A minibinder against a Letm1 RBD domain-containing protein

The target was a Letm1 RBD domain-containing protein from Mucoromycotina.

Target sequence, possibly a single domain: MVKSCVPIFHKLQISVNDFLSHANVCRLAKRYEMDFQLANIDRKHLSAYCRFMGLSSWGTHGMLRKRLDKYLDYVVRDDKYIADEGVEQLEINELEHVAEERGMRSVDVSPEQLRKSIQYWINLSLKQDPVIPRGLLVFSRMYLLNANYDKK

Starting binder: SMREEMKETIKELLEKEGDSPLIDEAIEELDKLVDAIMGGEPFEKAMENFLNKLAKIMLDYAKENGLDEEDMEEKFLLIGAIILFQAAQLIQ

Folding the sequences together gives this model.
């Protein structure tokens, strides 16, 4: 399959999915790496990041950053194990648990969509060239949740 | 308020790229986005309308002023990402 080569500025109809494509996230990572380092994100956004990941959103900037970093260390380590085994090997209850740990919606989501969402996350969390800054990694989960934001 | 925070985001990120007309147009579309979401329009549709309008505003400005379109596109991606994140908080 050929990835879209049309620059987003020149697309006839920009969708949220197009906007948050793997290619465009990588573009942000390359150009704006420092802007998405957790140390460089203000407290209000960092608090919201914690909330989106299911973590306490109370505390100073340093407390929030340490909490999020520590949690993401755990998640990324788990991502390596999942990648080695393969997302397709996860059973349904495991899929829901893995999704919830990464701040993704798991209620009323098909196993097929959960596998796609987890695979999308892992492709970014384990990426080496470029390395995806953690602020952008947390942001990228919006791609997976917003596909179902109808009527709200 | 979140609306005011979102306006500050646009102002801060566009300040180096252009003058008041660029910023004013972007803020006008932001207000429409927030009004649509608060008025119950589906989030994805409201967000897509904003992204498409902002892209046109920024692209037209770059062309009119002889600015590097690729640099402006990357700024569009950054602004859009931050606004998407902030707008999603309105629904929680």
């Amino acid at each position: 399959m050929v990835k879209s080569c049309v620059p987003i500025f020149h697309k006839l109809q920009i969708s949220v999915n197009d906007f948050l494509s793997h290619a465009n996230v990588c573009r942000l990572a390359k150009r704006y790496e420092m802007d998405f380092q957790l140390a460089n994100i203000d407290r209000k956004h960092l608090s919201a990041y914690c909330r989106f990941m299911g973590l306490s959103s109370w505390g100073t900037h340093g407390m929030l950053r340490k909490r999020l970093d520590k949690y993401l260390d755990y998640v990324v380590r788990d991502d390596k194990y999942i990648a080695d085994e393969g997302v397709e090997q996860l059973e349904i209850n495991e899929l829901e648990h893995v999704a919830e740990e990464r701040g993704m919606r798991s209620v009323d989501v098909s196993p097929e969509q959960l596998r796609k969402s987890i695979q999308y996350w892992i492709n970014l969390s384990l990426k080496q060239d470029p390395v995806i800054p953690r602020g952008l990694l947390v942001f990228s989960r919006m791609y997976l949740l917003n596909a179902n934001y109808d009527k709200k | 308020s979140m609306r005011e925070e979102m306006k500050e985001t646009i102002k801060e990120l566009l300040e180096k790229e252009g003058d008041s007309p660029l910023i004013d147009e972007a803020i006008e579309e932001l207000d429409k986005l927030v009004d649509a979401i608060m008025g119950g329009e589906p989030f994805e549709k409201a967000m897509e309308n904003f992204l498409n309008k902002l892209a046109k505003i920024m692209l037209d400005y770059a062309k009119e002023n002889g600015l590097d379109e690729e640099d402006m596109e990357e700024k569009f991606l950054l602004i859009g990402a931050i606004i998407l994140f902030q707008a999603a908080q309105l629904i929680q």

All structures were computed, and each outcome came from comparing predicted interfaces rather than from measurement.

1. Changing the binder by L59E, E69Q and K75M left predicted affinity about the same. E59 still lay against target F9 but gave up target H10, position 69 remained marginal, and M75 kept the backbone hydrogen bond to target Y32, which needs no particular side chain. The starting design remained the running best.

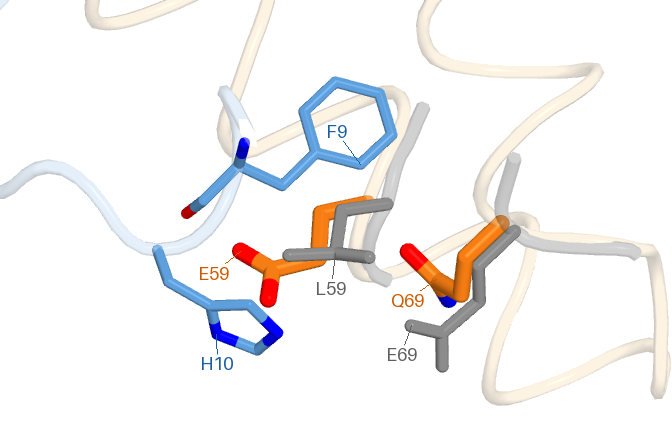
L59E and E69Q beside target F9 and H10, with old side chains gray, new ones orange and target residues blue. Each close-up shows one of several predicted models, with close polar atoms joined by dashes; the text counts only contacts that most of the models share.

2. L84F, in the binder's helix 4, was predicted to be harmless. The leucine had touched target L20 and F139, and the larger ring also reached V16 and M142. Binder M47 lost its own contact with V16, so packing may have been redistributed more than increased. The change was not kept.

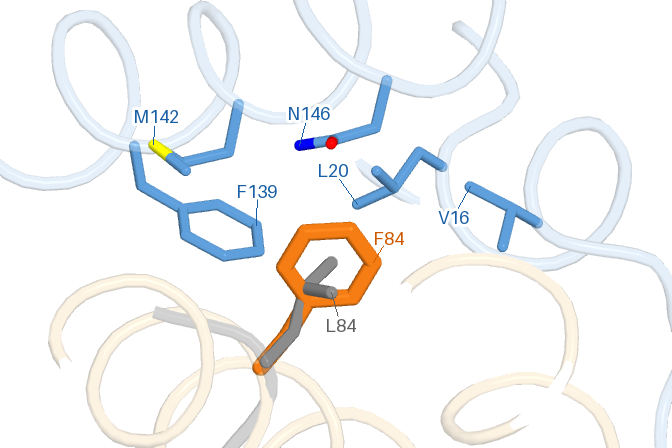
L84F among target V16, L20, F139, M142 and N146.

3. With E48K, E70G and F76Y, computed binding fell steeply. Binder F76 had nestled among target I8, F9, I14 and F19, while E48 had met target S15 and E70 had grazed target R27. The variant could not be placed reliably. A hydroxyl may be costly in that nonpolar cluster, but no change was isolated.

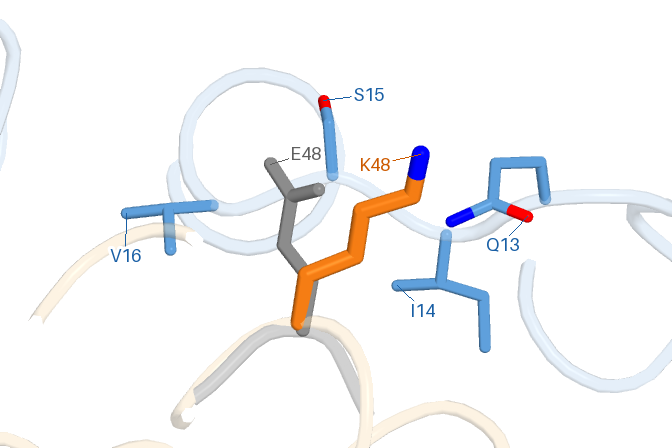
E48K near target Q13, I14, S15 and V16, with the variant laid onto the earlier pose.

4. L77A alone was predicted to destabilize the complex severely. The leucine had reached from helix 4 to target I8, F19, N24, R27 and L28, where alanine managed only glancing contact. The binder shifted, losing salt bridges from its E5 and E73 to target K44 and R27, respectively. The leucine's bulk probably seated the helix.

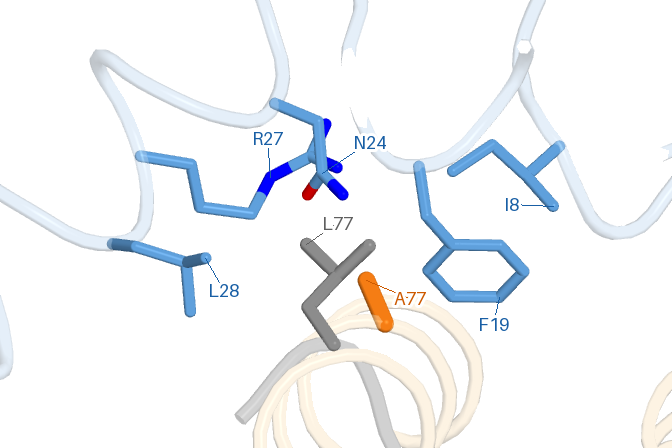
L77A amid target I8, F19, N24, R27 and L28.

5. E70R made little difference to computed binding. The glutamate had only skimmed target R27, and the arginine placed a like charge near it, perhaps tolerated because a peripheral side chain can remain solvated. The starting design was retained.

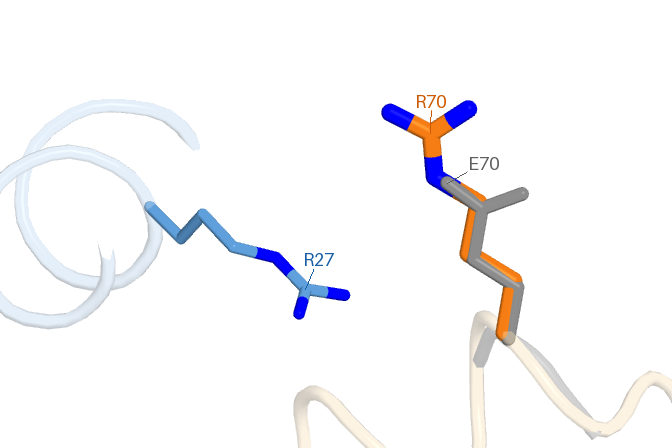
E70R next to target R27.

6. L78F increased predicted affinity. Leucine at this helix 4 position had rested on target Y32 and F36; phenylalanine kept both and extended to L28 and D35. A broad ring probably covered this partly aromatic surface more fully. The variant became the running best, carrying F78 forward.

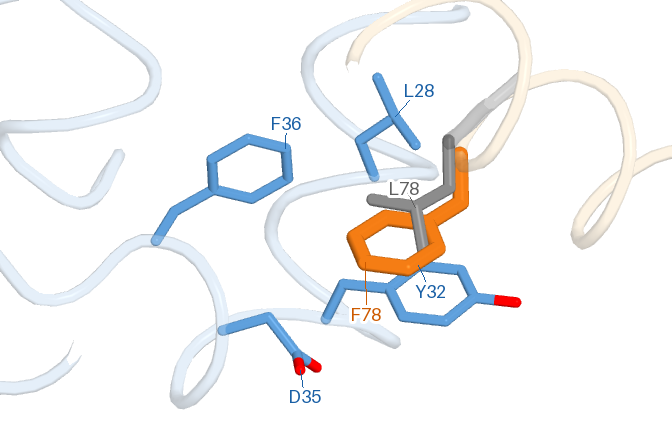
L78F against target L28, Y32, D35 and F36.

7. The variant with F43Q, E74R and F76R was predicted to bind far worse than the running best, and its placement was uncertain. Binder F43 had touched target Y143, E74 had paired with target R27 and R31, and F76 had occupied the nonpolar cluster. Facing arginines with arginine and burying a charge were both plausible causes.

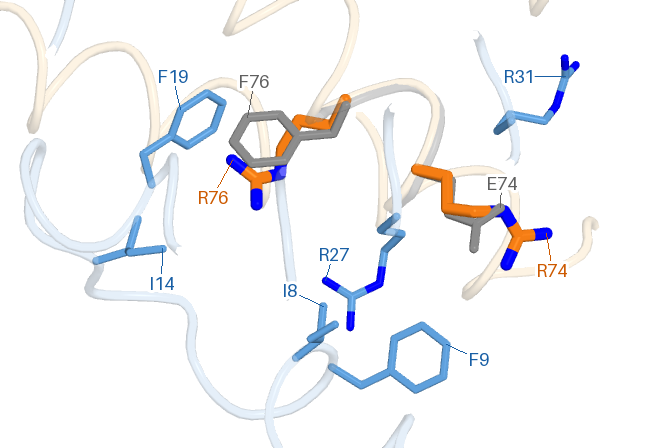
E74R and F76R with target I8, F9, I14, F19, R27 and R31.

8. Together, F78P, Q86E and A88F were predicted to be very harmful. P78 retained target L28 and Y32 but lost D35 and F36, and E86 lost a faint contact with target H45. New packing of F88 against target M142, Y143 and N146 did not compensate. Proline, lacking an amide hydrogen, may also have distorted helix 4.

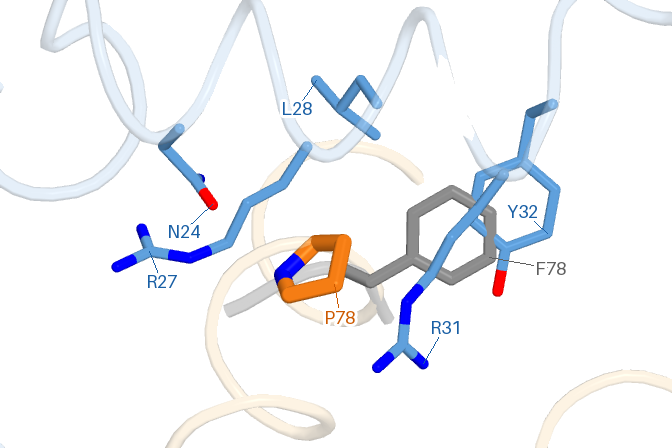
F78P near target N24, R27, L28, R31 and Y32, with the old binder laid onto the new pose.

9. Predicted affinity held steady after F85L. The leucine let go of target A48 but still met H45, Y49, F139 and M142, suggesting that this site did not require an aromatic ring. The running best kept F85.

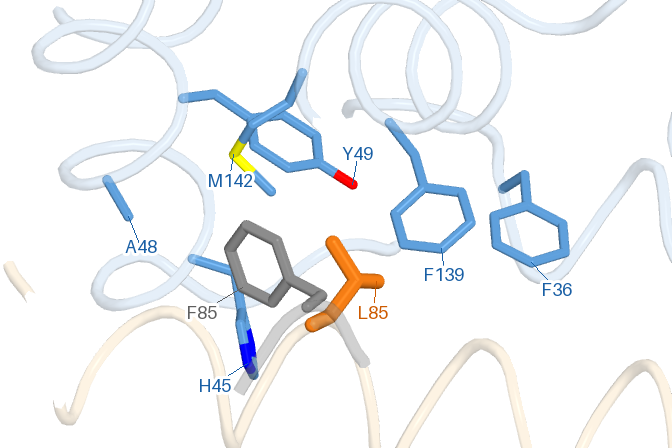
L85 replacing F85 among target F36, H45, A48, Y49, F139 and M142.

10. Computed binding went down with N52W, E73F and L84S. Binder E73 had hydrogen-bonded to the backbone of target I8 and F9 and paired with R27, interactions that a phenyl ring cannot reproduce. W52 bonded to the target backbone at L12 instead of I14, and the small, polar S84 lost target L20 and F139. Any of these could have contributed.

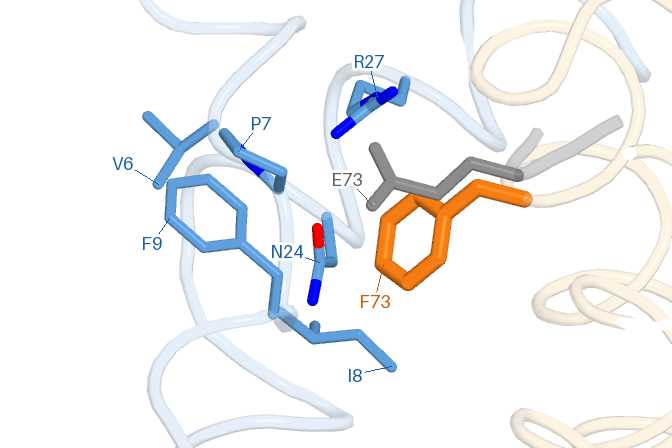
E73F beside target V6, P7, I8, F9, N24 and R27.

11. A88M was predicted to bind about as well as the running best and was not adopted. Alanine had made no lasting contact, whereas methionine reached target F52 and M142. The contacts did not explain the lack of gain.

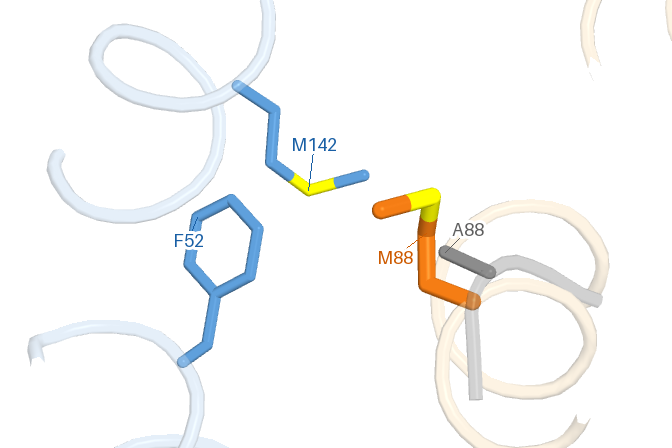
A88M with target F52 and M142.

12. The combination E5W, E70D and I82L left computed binding essentially unchanged. In helix 1, W5 exchanged a salt bridge with target K44 for packing against K44 and H45, possibly an even trade. Binder positions 70 and 82 made at most faint contact before or after. None was carried forward.

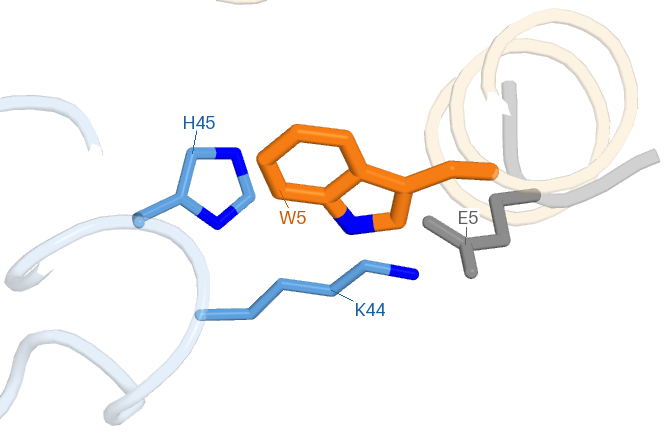
E5W against target K44 and H45.

13. E69I was predicted to be neutral. A hydrogen bond to target H10 gave way to a light touch on F9, suggesting that this bond contributed little. The running best stood.

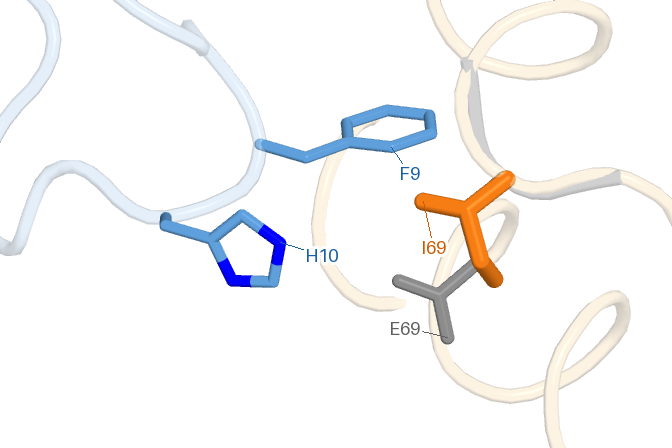
E69I near target F9 and H10.

14. E44R, K75Q and L77Y sharply decreased predicted affinity. R44, replacing a glutamate that had grazed target V16, formed a salt bridge with target D150, while Q75 withdrew from target R31. Y77 kept the leucine's neighbors and added a hydrogen bond to target N24. These contacts did not account for the drop, although tyrosine may have been too large or polar for the site.

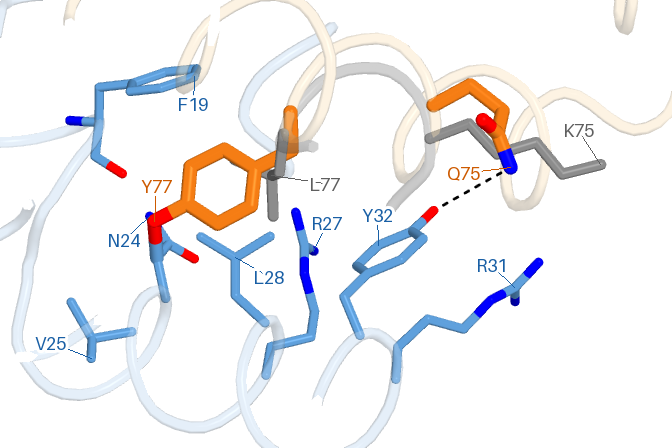
L77Y and K75Q with target F19, N24, R27, L28, R31 and Y32.

15. E17Q, E44R and M58F were together predicted to stabilize the complex. From helix 3, R44 hydrogen-bonded to the backbone of target N146, where E44 had only brushed V16. F58 lay on target F9 as methionine had, and Q17 in helix 1 newly grazed target Y32. Binder Q86 also gained a hydrogen bond to target H45. The new bonds or the aromatic pairing may have helped, but their shares were unresolved. All three changes joined F78 in the running best.

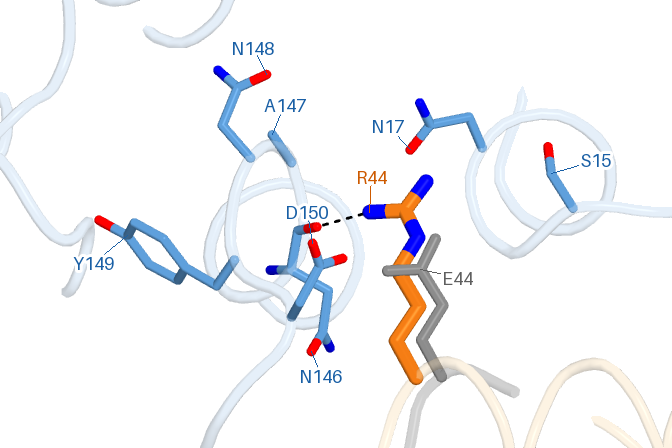
E44R near target S15, N17 and the stretch from N146 to D150.

16. Adding E48K, A55M and E73K lowered computed binding. K73 lost the glutamate's bonds to the backbone of target I8 and F9 and its salt bridge with R27, while K48 lost a bond to the backbone of target V16. M55 touched target I14 instead of F9. Lysine's charged amine cannot accept hydrogen bonds, which may explain part of the decline.

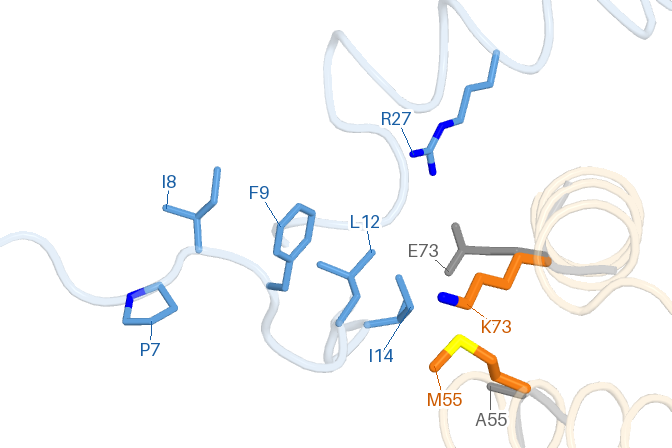
E73K and A55M with target P7, I8, F9, L12, I14 and R27.

The overall best was variant 15, carrying E17Q, E44R, M58F and L78F: SMREEMKETIKELLEKQGDSPLIDEAIEELDKLVDAIMGGEPFRKAMENFLNKLAKIFLDYAKENGLDEEDMEEKFLFIGAIILFQAAQLIQ

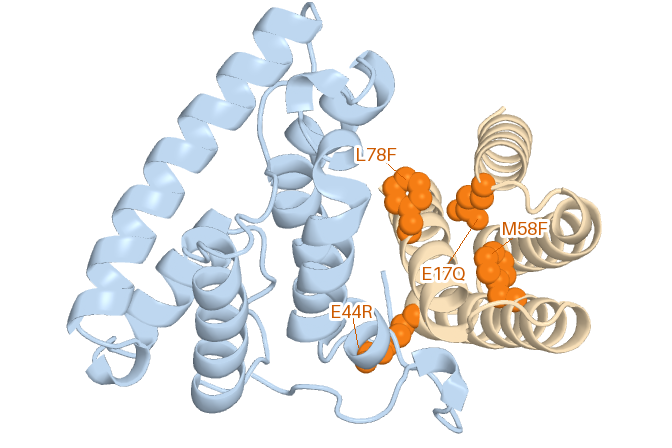
The final complex, with the target pale blue, the binder pale orange and side chains that differ from the start as orange spheres.

The predictions favored a hydrophobic face on binder helix 4, with leucine at 77 against target I8, F19 and L28, and phenylalanine at 78 across target Y32 and F36. Single changes supported both. Combined changes suggested keeping phenylalanine at 76 for the cluster around target F9, and glutamates at 73 and 74 for the target's backbone at I8 and F9 and its R27 and R31. On helix 3, the favored design retained E48 and gained R44 and F58, whose predicted benefit appeared only as a group with Q17.

Binder positions 84 and 85 accepted leucine or phenylalanine, and 69 and 70 tolerated quite different side chains. The predictions argued most directly against shrinking L77 to alanine. With less certainty, they disfavored tyrosine at 76 or 77, arginine at 76, proline at 78, and loss of the acids at 48, 73 and 74.